A surface that mixes exposed hydrocarbon with polar groups and charges of both signs poses a chemical problem: a binder must cover the oily patches while giving partners to the polar groups it takes from water. Here that surface belongs to a TrpR protein of the YerC/YecD group from Pseudomonadota. All structures and binding effects below are computed, and none was measured experimentally.

The target sequence is: MRPVFKEAEESLYQTILTLENENECRCFFSDLCTPAELEALIDRWAVVPHIANGLPYRRIHEMTGVSVTTIGRVARFLTDGSGGYKNALKKWSSAPYAANSRSNKDD

The starting design, a 71-residue minibinder with two helices, is: GAIDRKIADLEEELATYQDVLQVAEAKIAQLKAAGDPGDADFIKFTEVLRGDLQSSIRQTTREIAEAKAQQ

Computed backbone of the complex, before any changes:
């Protein structure tokens, strides 16, 4: 059984797809989220590139302030989630900045 | 003491790596069994993460042993 909220969920996604620039995103998410909700979203995204670069989770915690528990949760979704983090990282990620053997690119 | 807290933090970190490693290994096995050529990049991505987790587990295990030896 699908709840009536499925239409609202789809409408939210379609609305997000209309956002054309960073300022529109900032305004929409600032209205949609409490400050704490937005901070939690930002924290989860902030650790994704560092996990992908192979940094020890203790180092990621030192860099970002994000708890090791949250880092682990994000890492699990990076490996076995819906693919959302992996696809976003692929589109947005620049060269890794961490001192990691996998990131042996010249800057 | 300070050393006891350090050991506890390291053990929590170790458990976190082990949990993520289990998920990564299960995902690699699942993707390889399915045999879909379209999954090749995902398999490679996940195998890199598995290697990073294995390395972190080895390092954290050594650090715990070293910290316990200081007690």
């Amino acid at each position: 059984m699908r709840p009536v909220f499925k239409e609202a969920e789809e409408s939210l996604y379609q609305t997000i797809l209309t956002l054309e620039n960073e300022n529109e995103c900032r305004c929409f998410f600032s209205d949609l989220c409490t400050p704490a909700e937005l901070e939690a979203l930002i924290d989860r995204w902030a650790v994704v590139p560092h996990i992908a670069n192979g940094l020890p989770y203790r180092r990621i915690h030192e860099m970002t302030g994000v708890s090791v528990t949250t880092i682990g949760r994000v890492a699990r979704f990076l490996t076995d989630g819906s693919g959302g983090y992996k696809n976003a990282l692929k589109k947005w990620s620049s060269a890794p900045y961490a001192a990691n053997s996998r990131s042996n690119k010249d800057d | 003491g300070a050393i006891d807290r350090k050991i506890a933090d390291l053990e929590e970190e170790l458990a976190t790596y082990q949990d993520v490693l289990q998920v990564a290994e299960a995902k690699i096995a699942q993707l390889k069994a399915a045999g879909d050529p379209g999954d090749a990049d995902f398999i490679k991505f996940t195998e890199v993460l598995r290697g990073d987790l294995q390395s972190s587990i080895r390092q954290t295990t050594r650090e715990i042993a070293e910290a316990k030896a200081q007690q």

Each round makes substitutions in the binder and compares the variant with the current lead, initially the starting design. Substitutions are dropped unless the variant takes over as lead.

What does K27P do to a first-helix lysine that rests against the target's Thr79 and forms a salt bridge with its Asp80? The variant is predicted to bind far more weakly, and no reliable pose emerges. Proline removes the charge and cannot donate the backbone hydrogen bond a helix needs, so both contact and helix probably suffer.

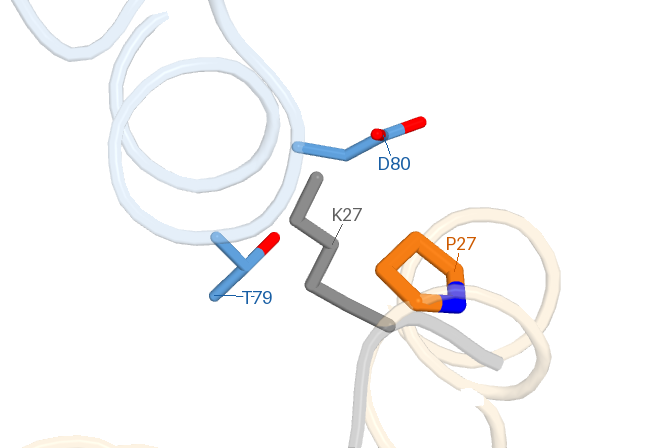
K27P beside target Thr79 and Asp80, with the old side chain gray, the new one orange and target residues blue. Dashes in these pictures mark polar contacts in a single prediction; the description keeps to bonds found in a majority of the models.

How do F45V and V48W fare on the second helix, where Phe45 lies against the target's Leu78 and Lys86, and Val48 against its Arg102? Together they underperform in silico. Val45 only grazes Lys86, and Trp48 finds no stable partner. The lost aromatic packing may matter, though either substitution could be responsible.

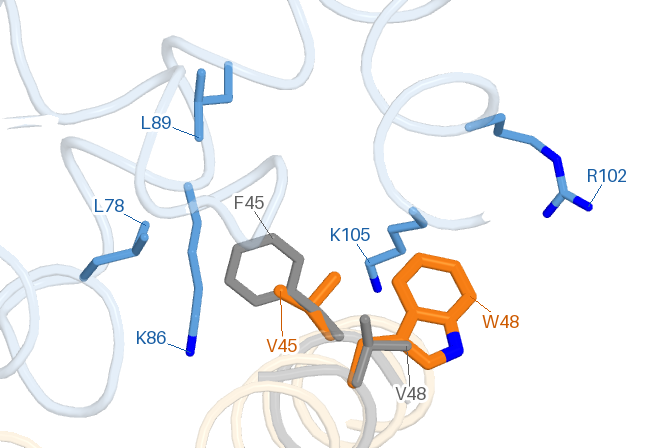
F45V and V48W with target Leu78, Lys86 and Arg102.

Leu49 of the binder only brushes the target's Ile51, Ala52, Leu78 and Thr79, so what follows from L49Y? It is predicted to impair binding. The tyrosine settles against target Ile51 and hydrogen-bonds to Tyr57, but binder Phe45 loses its packing on Lys86. The larger ring may gain its contacts at a neighbor's expense.

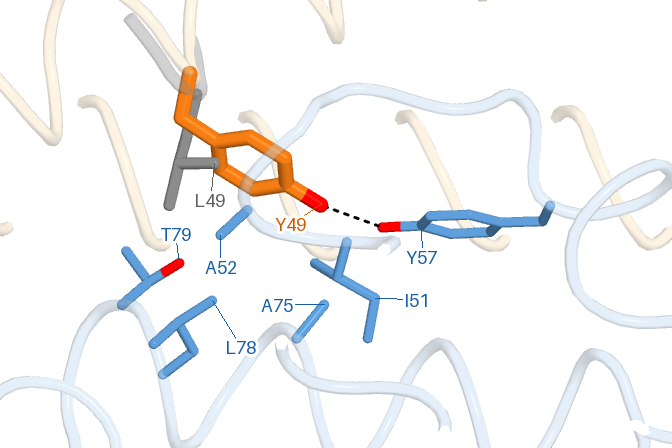
L49Y among target Ile51, Ala52, Tyr57, Leu78 and Thr79.

What happens with V20M, at a valine that sits on the target's Gly72 and Ala75? Predicted binding falls sharply, and the complex cannot be modelled with confidence. Such small target residues let a helix approach closely, probably leaving too little room for methionine.

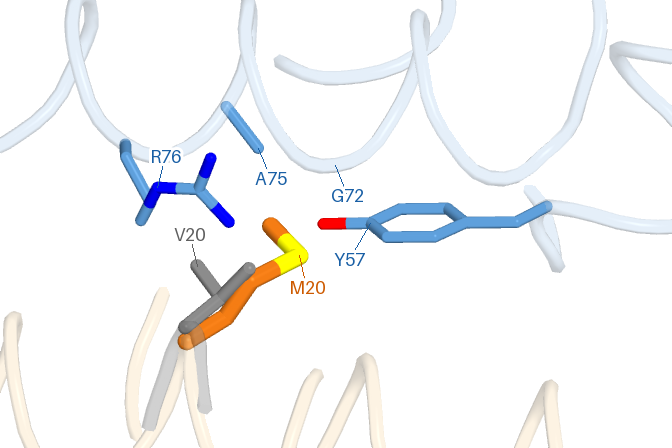
V20M laid onto the earlier design's pose, near target Gly72 and Ala75.

And if that valine changes through V20N, alongside Y17E at a tyrosine that packs against target Tyr57 and hydrogen-bonds to its backbone? The pair is predicted to bind more weakly. Asn20 hydrogen-bonds to the target's Tyr57, Arg76 and Gly72 backbone, while Glu17 keeps the packing but loses the backbone bond. Contacts with target Val68 and Arg102 also go. The new polar bonds may not repay the cost of shedding water.

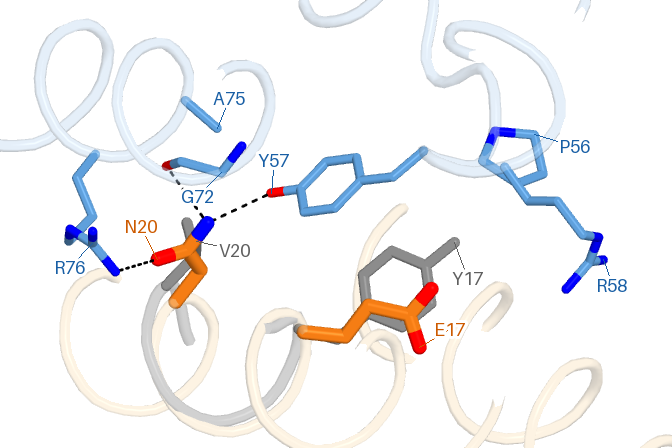
V20N and Y17E with target Tyr57, Gly72, Ala75 and Arg76.

Binder Thr16 lies against the target's Tyr57 and Val68, while Gln30 hardly reaches its Asp80. What comes of T16V with Q30R? This variant outperforms the starting design in silico and becomes the current lead, carrying both substitutions forward. Val16 keeps the same partners, with a methyl replacing the hydroxyl, and Arg30 forms a salt bridge with Asp80. Binder Val23 gains packing on Thr79, while Val48 leaves Arg102. A better hydrophobic match and the new charge pair are both plausible causes, and this round cannot separate them.

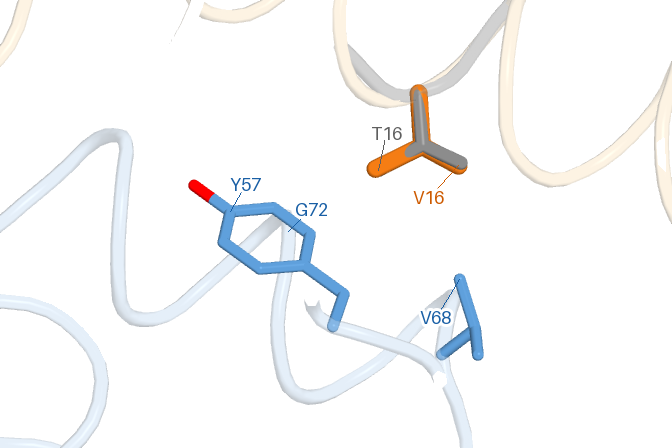
T16V beside target Tyr57, Val68 and Gly72.

What is the effect of Y17F and K27R, given that Tyr17 bonds to the backbone of target Tyr57 and Lys27 pairs with target Asp80? The combination is predicted to impair binding severely, with no dependable pose. Phenylalanine lacks the hydrogen-bonding hydroxyl, and arginine presents its charge on a broader, flatter group. Either difference might matter, however conservative the changes look.

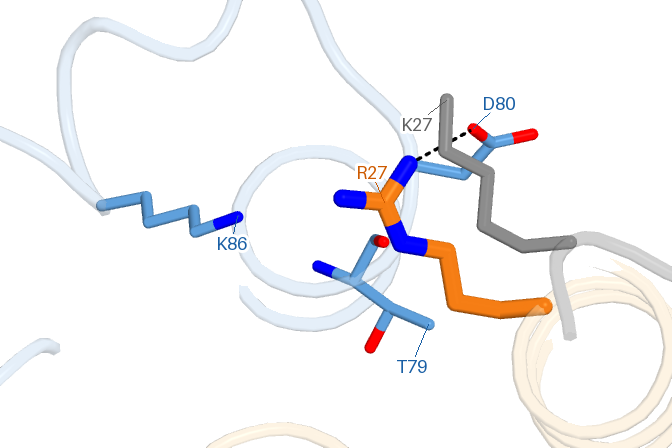
K27R near target Thr79, Asp80 and Lys86.

Glu13 of the binder grips target Arg58 through packing, a salt bridge and a backbone hydrogen bond, and Asp52 rests on target Gly54. How do E13I and D52R compare? They underperform badly in silico. Ile13 packs against the target's Arg58 and Val68 without the polar bonds. Arg52 lies along its Asn53 and Gly54 and bonds to the Ala52 backbone. Removing two acids near a target arginine probably costs more than these contacts return.

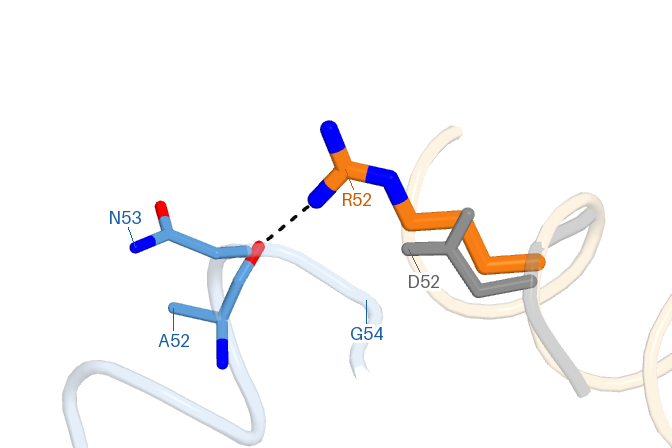
D52R with target Ala52, Asn53 and Gly54.

Where does F42E lead, at a second-helix phenylalanine lying against the target's Lys86? It is predicted to improve binding, and Glu42 joins the current lead. The glutamate keeps the packing and adds a salt bridge, suggesting that this lysine favors an opposite charge over an aromatic ring. Binder Lys27 also gains a hydrogen bond to the Thr79 backbone, while Val23 loses its packing on Asp80 and Leu49 on Leu78.

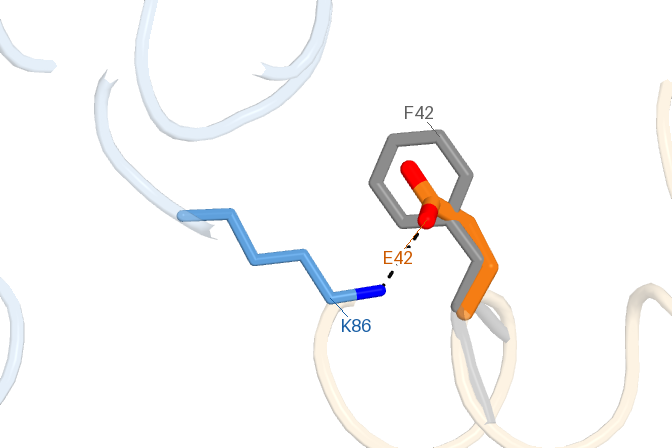
F42E beside target Lys86, with the old binder laid onto the new pose.

Binder Val23 packs against the target's Arg76 and Thr79, and Ser55 has no consistent partner. What do V23K and S55A bring? Weaker binding is predicted. Lys23 keeps Arg76 but loses Thr79, and Ala55 stays out of contact. Placing a positive charge beside an arginine is the likelier cause, although it is not tested alone.

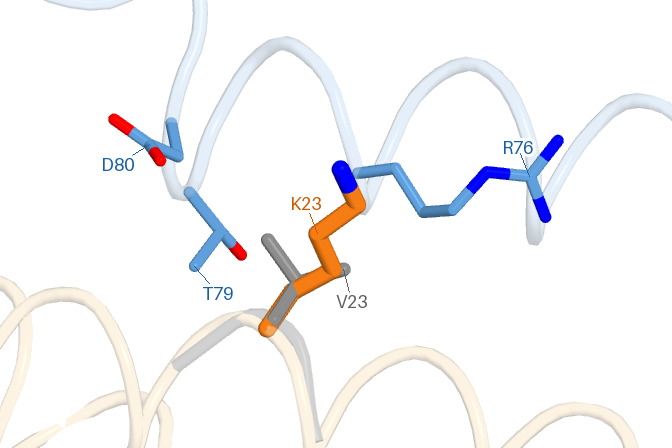
V23K near target Arg76, Thr79 and Asp80.

How does V16F play out where the valine meets the target's Tyr57 and Val68? The variant trails the current lead by a wide margin in silico and has no trustworthy pose. Threonine and valine are similar in size and both fit here, so the ring is probably too bulky.

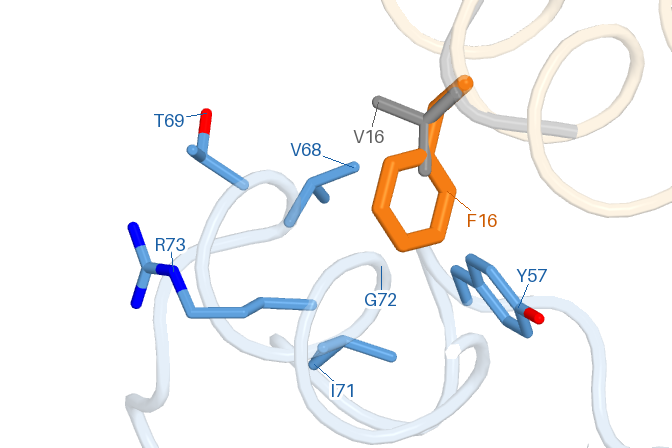
V16F laid onto the earlier design's pose, near target Tyr57, Val68 and Gly72.

What if two acids trade lengths through D52E and E63D, where Asp52 contacts target Gly54 and Glu63 pairs with target Arg58? The exchange is predicted to impair binding. Asp63 keeps the salt bridge, while Glu52 moves onto the target's Leu55 and Pro56. Some packing appears elsewhere, but binder Glu13 and Tyr17 lose their bonds to the target backbone, and Val16 leaves Tyr57. This suggests a shift in how the binder sits.

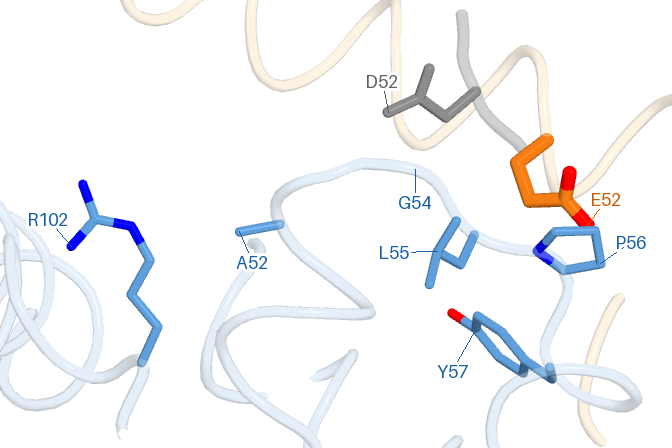
D52E with target Gly54, Leu55 and Pro56.

Consider E13D, at the glutamate holding target Arg58, with R58A, at the binder's own Arg58, which has no lasting target contact. What results? The variant is predicted to bind more weakly. Asp13 barely reaches the target's Arg58 and Val68, and Ala58 makes no stable contact. Aspartate has the same charge but is probably too short to make glutamate's bonds.

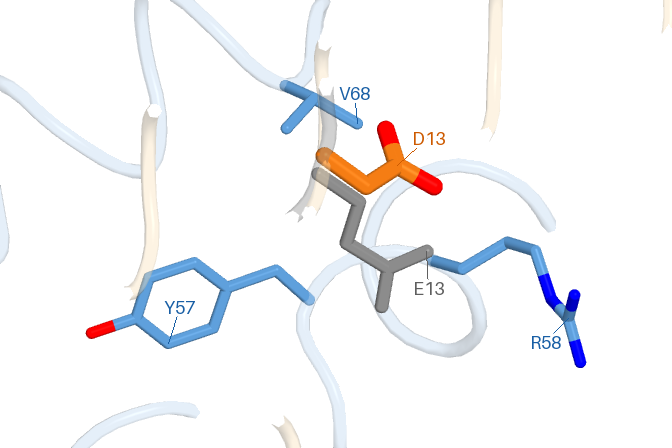
E13D near target Tyr57, Arg58 and Val68.

How does D52E fare with T46E, when the original side chains respectively rest on target Gly54 and skim target Thr79? A large loss of binding is predicted. Glu46 still only skims Thr79, and Glu52 makes faint contact with Gly54 and Pro56. Despite fresh packing elsewhere, binder Glu13 and Tyr17 again lose their backbone bonds and Val16 leaves Tyr57. That repetition points toward Glu52, though Glu46 may add to the cost.

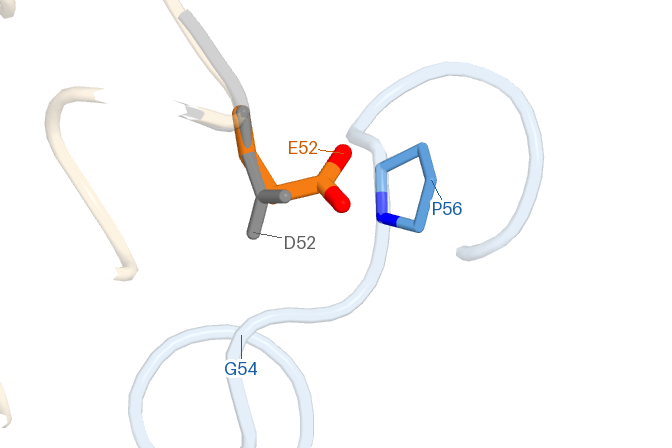
D52E near target Gly54 and Pro56, with the old binder laid onto the new pose.

What about E12M, at a first-helix glutamate that scarcely meets the target's Thr69? Predicted binding is essentially unchanged, and the current lead stays. Met12 packs against target Val68, but this contact, probably at the rim of the site, brings no evident benefit.

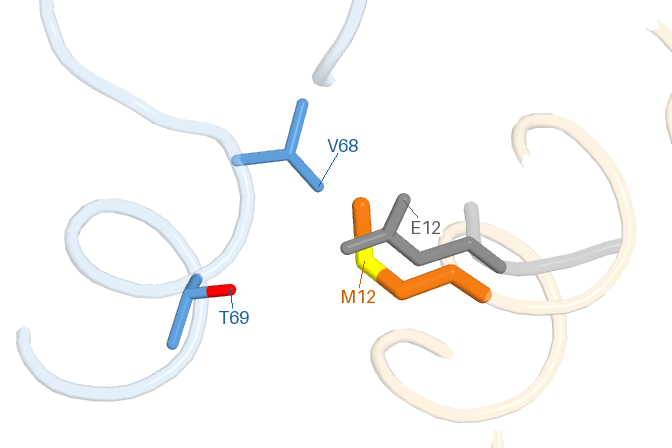
E12M beside target Val68 and Thr69.

What does D52S do by itself to the aspartate resting on target Gly54? It underperforms in silico. Ser52 keeps the packing and adds a hydrogen bond to the Gly54 backbone, yet binder Glu13 loses its bond to the backbone of target Arg58. Since glutamate also accompanies losses here, aspartate's particular combination of length and charge may help seat the binder.

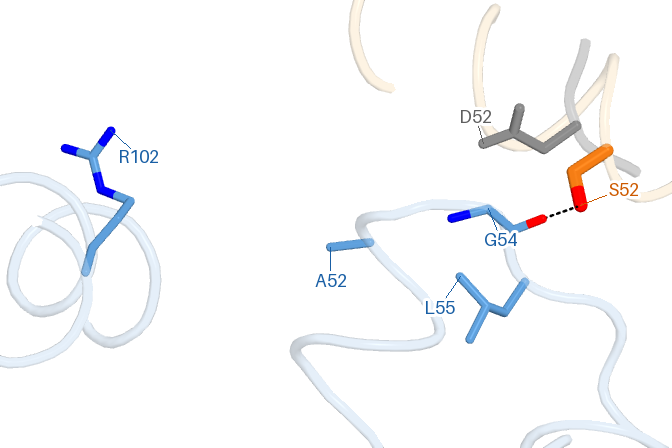
D52S with target Ala52, Gly54 and Leu55.

Binder Lys27 now hydrogen-bonds to the backbone of target Thr79 and packs against Asp80. What is the outcome of K27I? Much weaker binding is predicted, with no credible pose. Isoleucine offers neither a side-chain hydrogen bond nor a positive charge. Taken with the proline and arginine variants, this suggests that lysine's slim shape and amino tip both count.

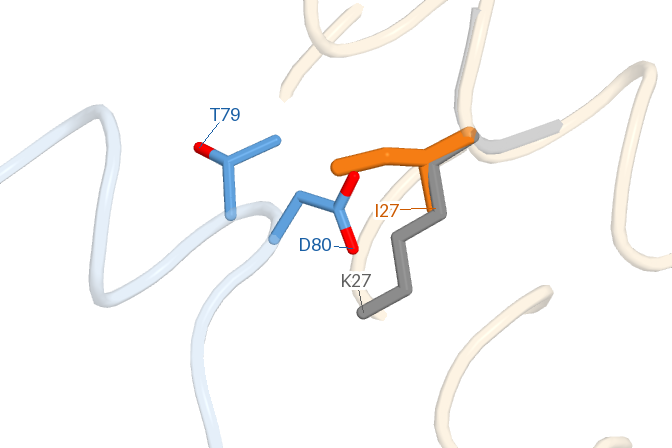
K27I laid onto the earlier design's pose, near target Thr79 and Asp80.

How do R30E and T46L turn out, with Arg30 paired to target Asp80 and Thr46 just brushing target Thr79? They are predicted to impair binding greatly, leaving the pose uncertain. Glu30 would replace attraction to Asp80 with repulsion. Leu46 may contribute too, since both variants altered at that position fare poorly.

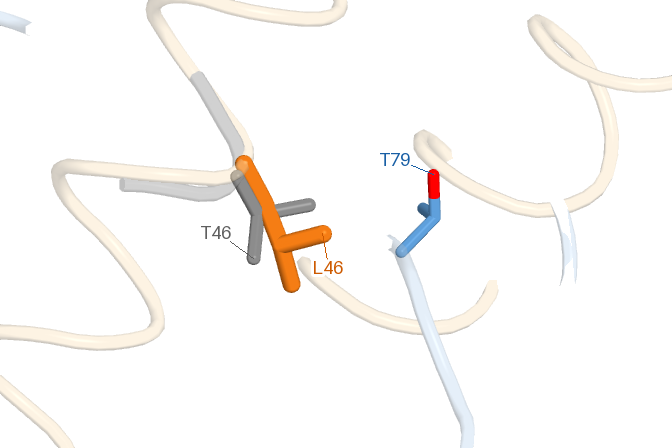
T46L laid onto the earlier design's pose, near target Thr79.

The best design overall carries T16V, Q30R and F42E. It is predicted to bind far more tightly than the start, with a confidently modelled interface. Its sequence is: GAIDRKIADLEEELAVYQDVLQVAEAKIARLKAAGDPGDADEIKFTEVLRGDLQSSIRQTTREIAEAKAQQ

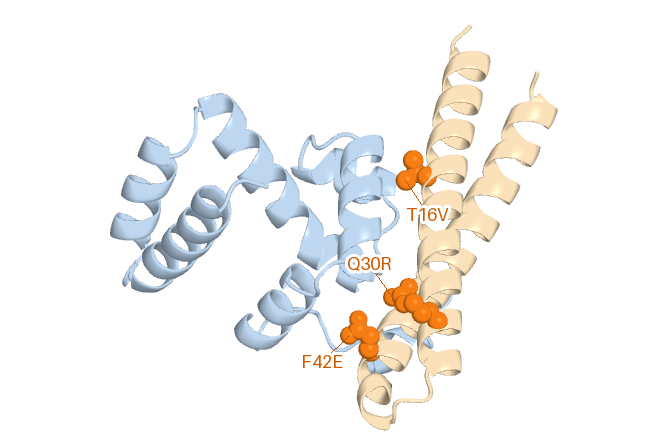
The final complex, with the target pale blue, the binder pale orange and side chains that differ from the start as orange spheres.

For this target, the predictions favor a compact hydrophobic center. Binder valines at 16, 20 and 23 cover the target's Tyr57 and Val68, Gly72 and Ala75, and Arg76 and Thr79, respectively. Phe45 covers target Leu78 and Lys86, with Leu49 against Thr79.

Around that center, they favor matched charges with suitable reach: binder Glu13 and Glu63 at target Arg58, Lys27 and Arg30 near Asp80, and Glu42 at Lys86. Binder Tyr17 supplies a hydrogen bond to the Tyr57 backbone, and Asp52 fits against the Gly54 loop. Several of these preferences rest on paired substitutions and so are less certain.

The predictions argue against larger side chains at binder positions 16, 20 and 49, against replacing Lys27 or Asp52, against shortening Glu13, and against facing a target charge with a like one. Extra contacts deserve caution when they come at the cost of the existing hydrogen bonds to the target's backbone.